Engineer: The target is excisionase from Bacilli, possibly a single domain of it: MTVRPWLSKEQFMKKYAKSDSTYAKRTEELRKHPIYSEAYIAPTTQEVWIDESIYQEFLIWKHQNKFK

The starting minibinder is: SSEEEEEEEEEFKKERDFAIKNMDSFKRIVRSRREDAIELGKKDGKLSKELLKLLKSREKLIKKLEKGKITKKEFKELRSLRHEFNVLLLKAQ

Co-folded model of the target and the binder:
Amino acid sequence: MTVRPWLSKEQFMKKYAKSDSTYAKRTEELRKHPIYSEAYIAPTTQEVWIDESIYQEFLIWKHQNKFK
Amino acid sequence: SSEEEEEEEEEFKKERDFAIKNMDSFKRIVRSRREDAIELGKKDGKLSKELLKLLKSREKLIKKLEKGKITKKEFKELRSLRHEFNVLLLKAQ
């Protein structure tokens, strides 16, 4: 078994962000999180990868903290 | 300026305290990254050892963080170790 592939911007958008504006909003909130920002891997400003399993944990965290 | 230094110190304290409050999530992510490094070892044992060494260093600092004893410099080192690990893992994919 190989290491899990991370999502490119295009692949992430197909599942989680149907517009560039939504993509920018969702990646910004991810990057600002002290822990779940680990899902956002950007070796350069133009090369971005997102670890989907950690991103899904972030979404669960957001839902749980929405009502606090 | 001293205003910038105060903002950096307050940001550090805010992020440090948030990470301590959510330590279980932090540890779970690090454990997941350890599993990734071990799985990579099936095809690249040298790279896997390098990744695990980075994680060991990161885990030492996480113990300091959990005890509330981490310095600002050490907290920046945590992020540097995370970045180095994740870039190396990405290149192996």

Analyst: Every structure and binding outcome here is a prediction, with no affinity measurement behind it.

Engineer: The first round is Leu90His. In the binder's third helix, Leu90 lies against the target's Trp6, Pro43 and Trp49. What happens?

Analyst: The variant is much less likely to bind, by the model, and has no reliable placement on the target. Polar histidine probably suits this greasy patch poorly. The starting design remains the reference.

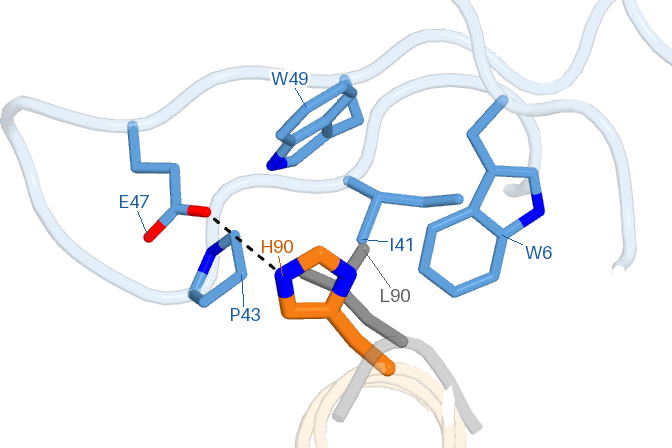
Leu90His near target Trp6, Pro43 and Trp49, with the old side chain gray, the new one orange and target residues blue. In every panel, a dashed line is a polar contact in that particular model; the text counts only contacts that most of the models share.

Engineer: And Leu40Ile, in the first helix, where leucine makes no consistent target contact?

Analyst: Predicted binding is essentially unchanged, so Leu40 stays. Isoleucine reaches the target's Val3, but exchanging these similar hydrophobic side chains brings no evident benefit.

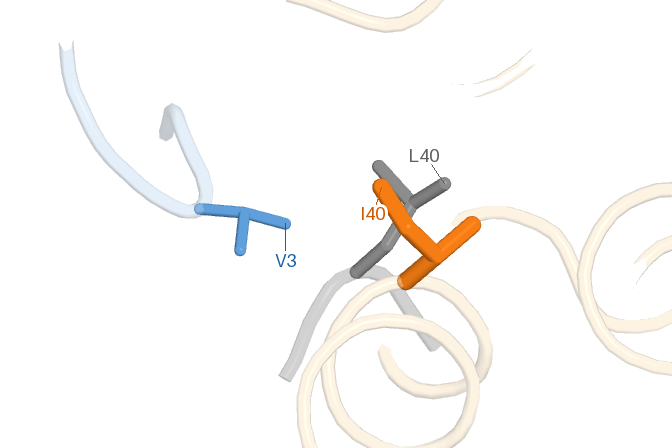
Leu40Ile beside target Val3.

Engineer: Next come Glu39Ile and Leu90Thr. Glu39 touches the target's Met1, and Leu90 covers its tryptophan and proline patch.

Analyst: This is a much poorer predicted binder. Ile39 still meets Met1, but Thr90 no longer reaches Trp49. The binder's His83 gains target Pro43, while its Arg33 loses a salt bridge to target Glu38. Threonine may be too short and polar, though either mutation could be responsible.

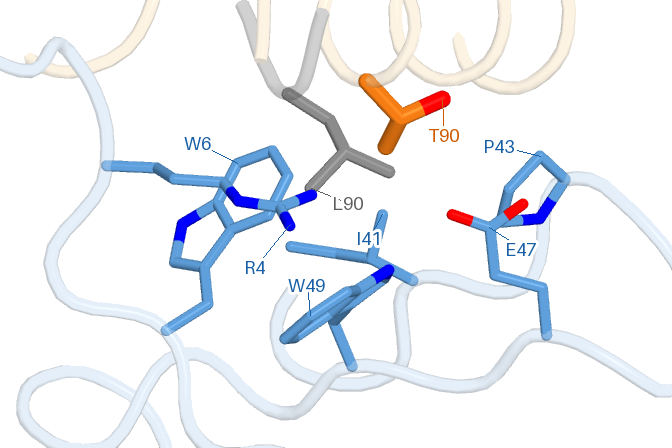
Leu90Thr with target Trp6, Pro43 and Trp49.

Engineer: What about Glu15Lys with Asn86Leu? Glu15 grazes the target's Pro34, and Asn86 rests against its Trp6 and Ile41.

Analyst: Together they are computed to be strongly unfavorable. Lys15 has no lasting contact, while Leu86 keeps the old partners and adds target Glu38. A nonpolar group beside that carboxylate may be costly, but the charge reversal at 15 could also matter.

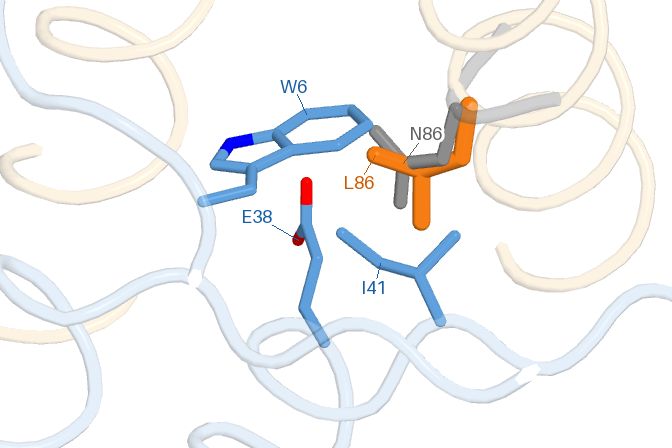
Asn86Leu among target Trp6, Glu38 and Ile41.

Engineer: Now Leu89Phe and Gln93Ser, near the binder's end. Leu89 contacts the target's Trp6, and Gln93 its Val3.

Analyst: The pair is predicted to bind more weakly. Phe89 stays against Trp6, but the shorter Ser93 lets go of Val3, and the binder's Arg33 loses its bridge to target Glu38. Either mutation might account for the decline.

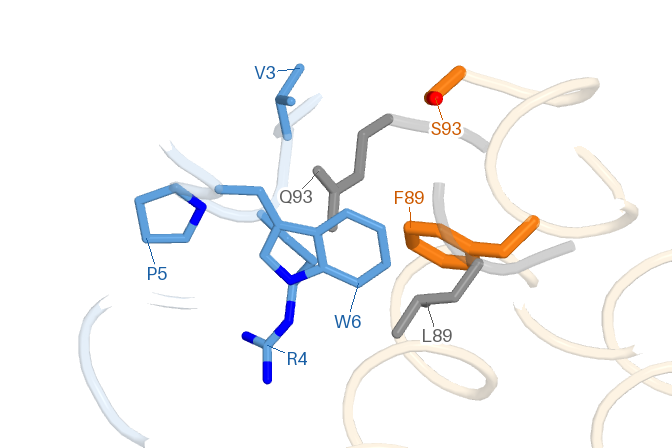
Leu89Phe and Gln93Ser near target Val3 and Trp6.

Engineer: How about Leu40Asp with Leu90Phe? Only the second leucine has regular target partners, Trp6, Pro43 and Trp49.

Analyst: This is expected to be a far weaker binder, and its bound position is uncertain. Phenylalanine may be too bulky for the patch, or aspartate may unsettle the first helix.

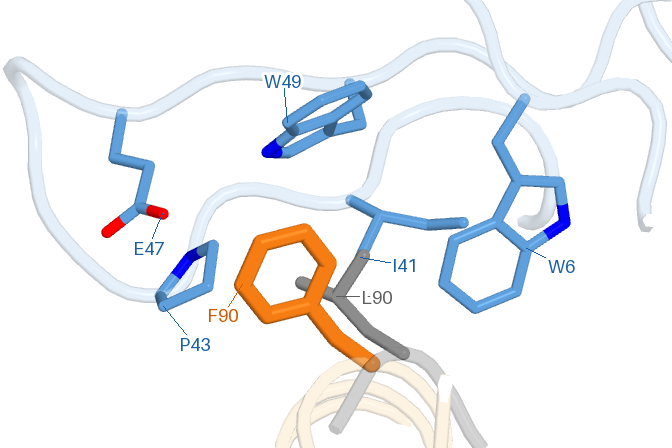
Leu90Phe with target Trp6, Pro43 and Trp49.

Engineer: Then Arg28Lys and Leu89Thr. Arg28 forms a salt bridge with the target's Glu57, while Leu89 leans on its Trp6.

Analyst: The result is a poorer predicted binder. Both contacts survive and others appear, including a salt bridge from the binder's Arg82 to target Glu38, so contacts alone don't explain it. Threonine may cover the tryptophan less well, and it favors helices less than leucine does.

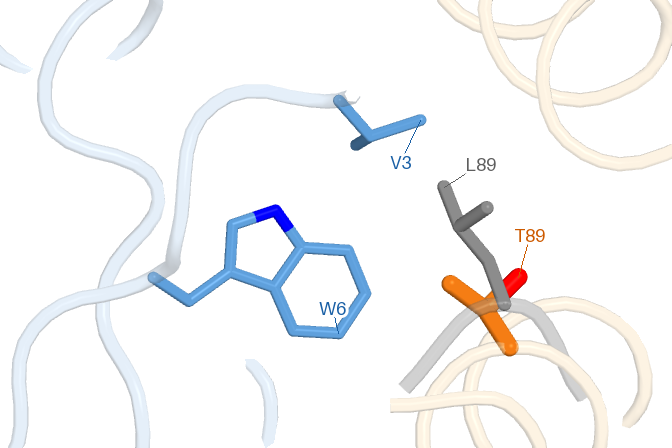
Leu89Thr near target Val3 and Trp6.

Engineer: What does Leu40His do alone, given that Leu40 has no regular target partner?

Analyst: It is computed to be highly unfavorable. Histidine finds no partner either, and the binder's Arg33 loses its packing against target Glu38. With isoleucine tolerated and both polar substitutions appearing in poor variants, position 40 may support the binder's own hydrophobic packing.

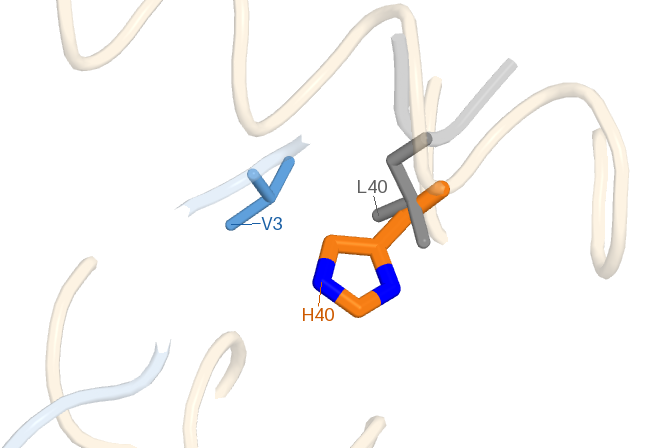
Leu40His near target Val3.

Engineer: Next are Glu15Asn and Asn22Met, in the first helix. Glu15 brushes the target's Pro34, and Asn22 touches its Ile35.

Analyst: This variant is predicted to bind more tightly and becomes the reference, carrying both mutations forward. Asn15 settles against Pro34, while Met22 spans the target's Ile35, Tyr36 and Trp61. A long, flexible, nonpolar side chain plausibly suits that surface, though the credit can't be divided.

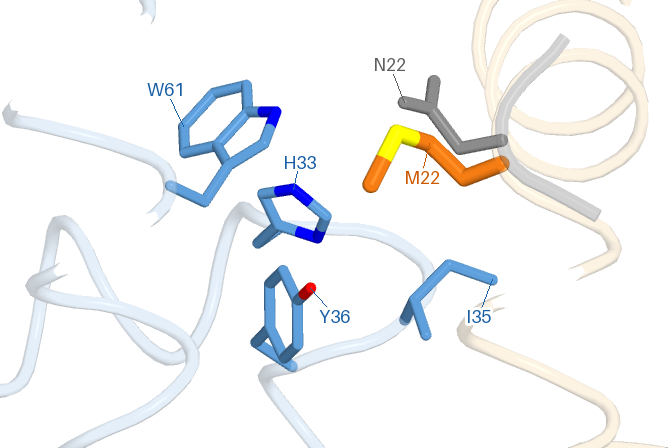
Asn22Met with target Ile35, Tyr36 and Trp61.

Engineer: On that reference, what about Leu89Phe alone, replacing the leucine against target Trp6?

Analyst: It is less likely to bind, by the model. Phe89 still meets Trp6, and the binder's Arg33 and His83 even gain contacts, leaving the cause unclear. With the threonine variant also faring poorly, leucine's size and shape may simply fit better.

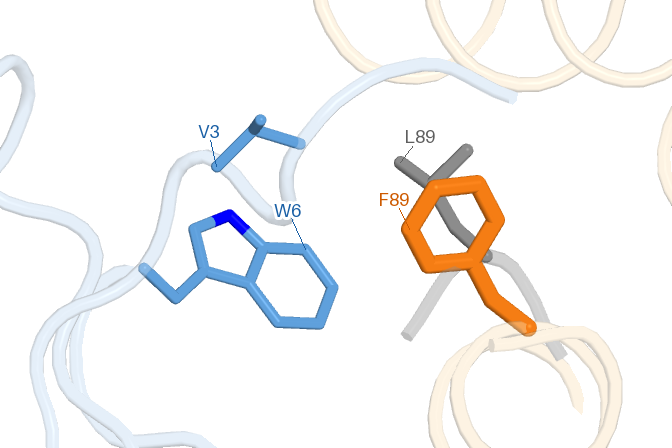
Leu89Phe beside target Val3 and Trp6.

Engineer: And Phe26Leu? That first-helix phenylalanine sits against the target's Ile35.

Analyst: It is expected to be a stronger binder, so Leu26 joins the reference. Leucine keeps the Ile35 contact, the binder's Ser25 now nestles against target Tyr36, and its Asn86 hydrogen-bonds to target Glu38. The smaller side chain may let the helices seat more snugly.

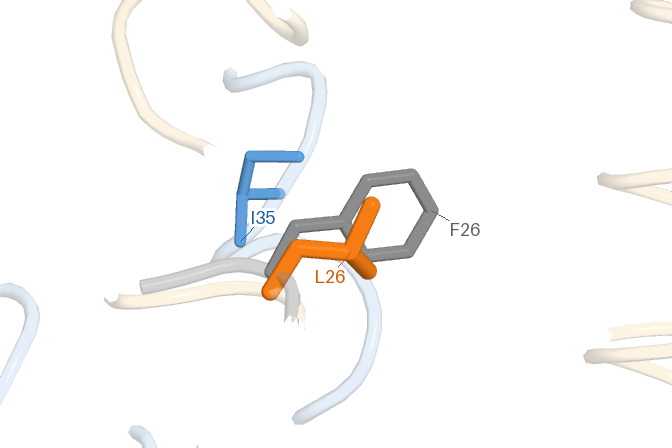
Phe26Leu beside target Ile35.

Engineer: Now Ser25Ala with Asp36Gln. Ser25 hydrogen-bonds to the target's Tyr36, and the binder's Asp36 just skims target Val3.

Analyst: The combination is computed to be unfavorable. Ala25 touches Tyr36 but has no hydroxyl for the bond, and Gln36 only grazes the target's Pro5, Trp6 and Asp51. The binder's Asn86 also loses its bond to Glu38. Those polar losses may outweigh small gains elsewhere.

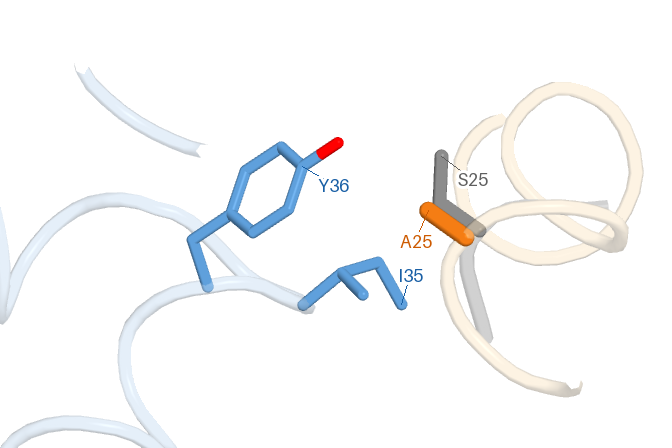
Ser25Ala near target Ile35 and Tyr36.

Engineer: What about Gly45Pro in the second helix and Lys91Met in the third? Neither original residue consistently meets the target.

Analyst: This design is predicted to bind more weakly. Met91 reaches the target's Pro43, while Pro45 stays out of contact. Proline's rigid backbone may disturb the binder's fold, though its effect isn't separated from methionine's.

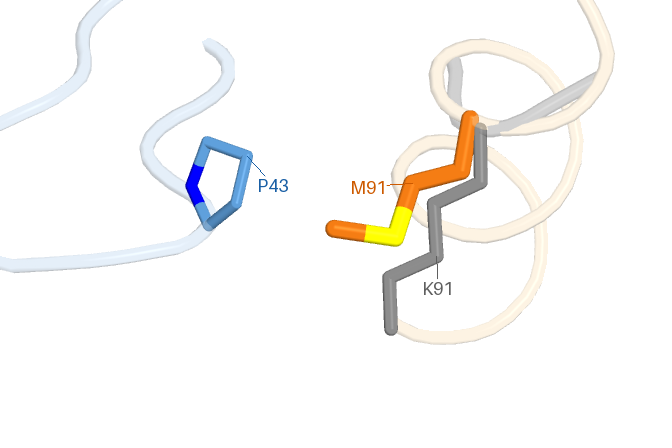
Lys91Met beside target Pro43.

Engineer: And Asp36Gln by itself, where the aspartate lightly touches target Val3?

Analyst: It makes a poorer predicted binder. Glutamine only brushes the target's Trp6 and Asp51, and the bond from binder Asn86 to target Glu38 disappears again, perhaps through a small shift in seating. Removing a negative charge near Asp51 sounds helpful, yet doesn't pay here. The earlier pair's decline therefore needn't come from Ser25Ala.

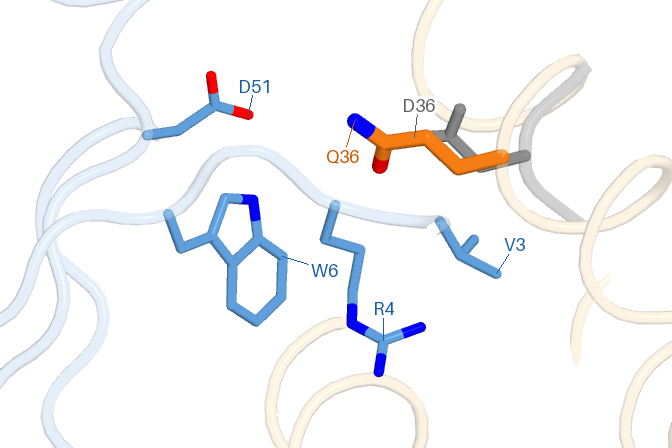
Asp36Gln with target Val3, Trp6 and Asp51.

Engineer: Next, Glu59Ile and His83Asn. Glu59, in the second helix, has no regular target contact, and His83 glances off target Ala42.

Analyst: Predicted binding stays about level, and neither is kept. Neither new side chain engages the target consistently, suggesting that both positions are peripheral.

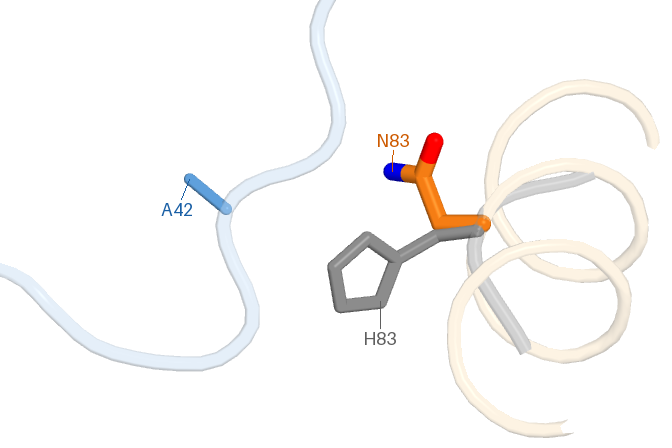
His83Asn near target Ala42.

Engineer: How about Arg28Tyr with Arg82Leu? Arg28 pairs with the target's Glu57, while Arg82 hydrogen-bonds to its Ser37 and lies along Glu38.

Analyst: The variant is far less likely to bind, by the model, and no dependable complex emerges. Removing positive charges that face glutamates probably costs electrostatic attraction, although each arginine's share is unknown.

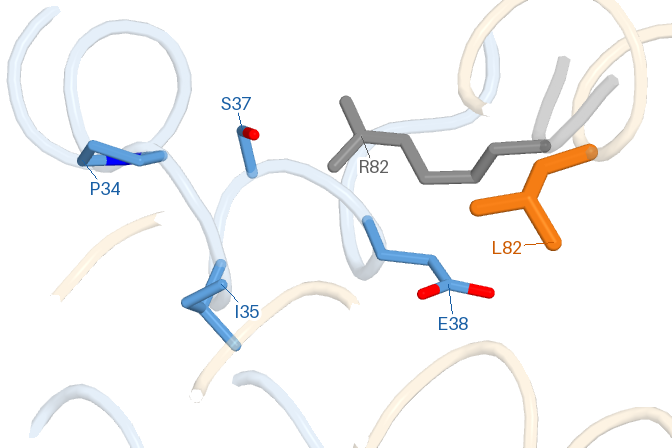
Arg82Leu, overlaid on the reference pose, near target Ser37 and Glu38.

Engineer: And Ile29Leu with His83Asn? Ile29 fits against the target's Tyr36, Glu38 and Ile54, and His83 skims its Ala42.

Analyst: This is expected to be a weaker binder. Leu29 trades Glu38 for target Ile35, Asn83 has no steady partner, and the binder's Ser25 loses its packing with Tyr36. Since His83Asn appears in a neutral pair, the altered branching at 29 is the likelier cause.

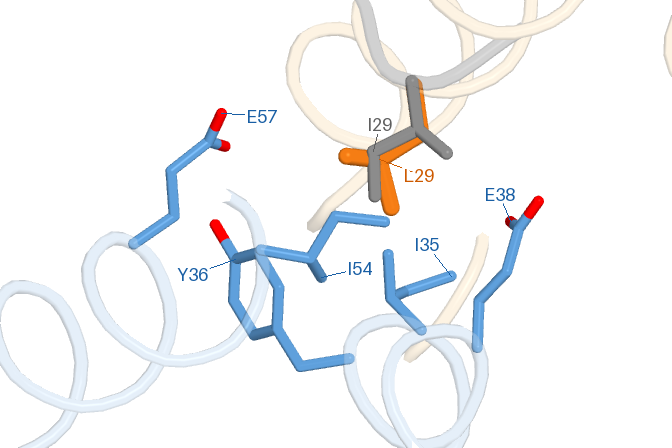
Ile29Leu among target Ile35, Tyr36, Glu38 and Ile54.

Engineer: Which design comes out best overall?

Analyst: The one carrying Glu15Asn, Asn22Met and Phe26Leu, a much better predicted binder than the start, with a confidently modelled interface: SSEEEEEEEEEFKKNRDFAIKMMDSLKRIVRSRREDAIELGKKDGKLSKELLKLLKSREKLIKKLEKGKITKKEFKELRSLRHEFNVLLLKAQ

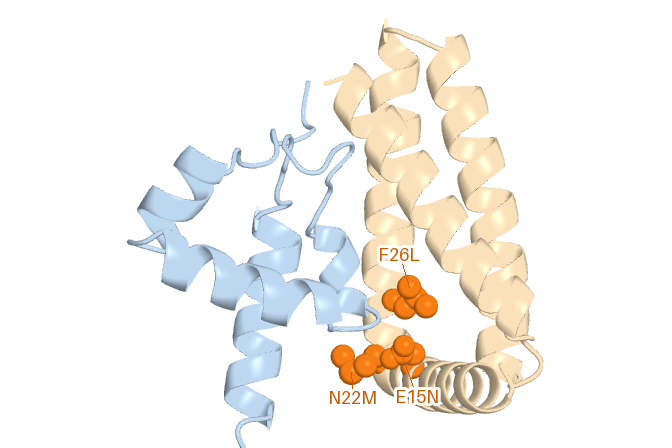
The final complex, with the target pale blue, the binder pale orange and side chains that differ from the start as orange spheres.

Engineer: So what does this target want from a binder?

Analyst: The predictions favor well-fitted nonpolar side chains on two patches. From the binder's first helix, Phe18, Met22, Leu26 and Ile29 cover the target's surface around Pro34, Ile35, Tyr36 and Trp61, with Asn15 at the edge. From the third helix, Leu89 meets target Trp6, and Leu90 spans Trp6, Pro43 and Trp49. Bigger isn't necessarily better, since leucine is preferred to phenylalanine at both 26 and 89.

Around those patches, the favored design answers the target's acidic residues with arginines: Arg28 for Glu57, Arg33 for Glu38 and Asp51, and Arg58 for Glu38. The binder's Ser25, Arg82 and Asn86 hydrogen-bond to target Tyr36, Ser37 and Glu38, respectively.

The predictions argue against replacing Leu89 or Leu90, removing Arg28 and Arg82 together, changing Asp36 to glutamine, or making position 40 polar. A new contact alone is no sign of improvement, and a residue with little or no target contact can still matter.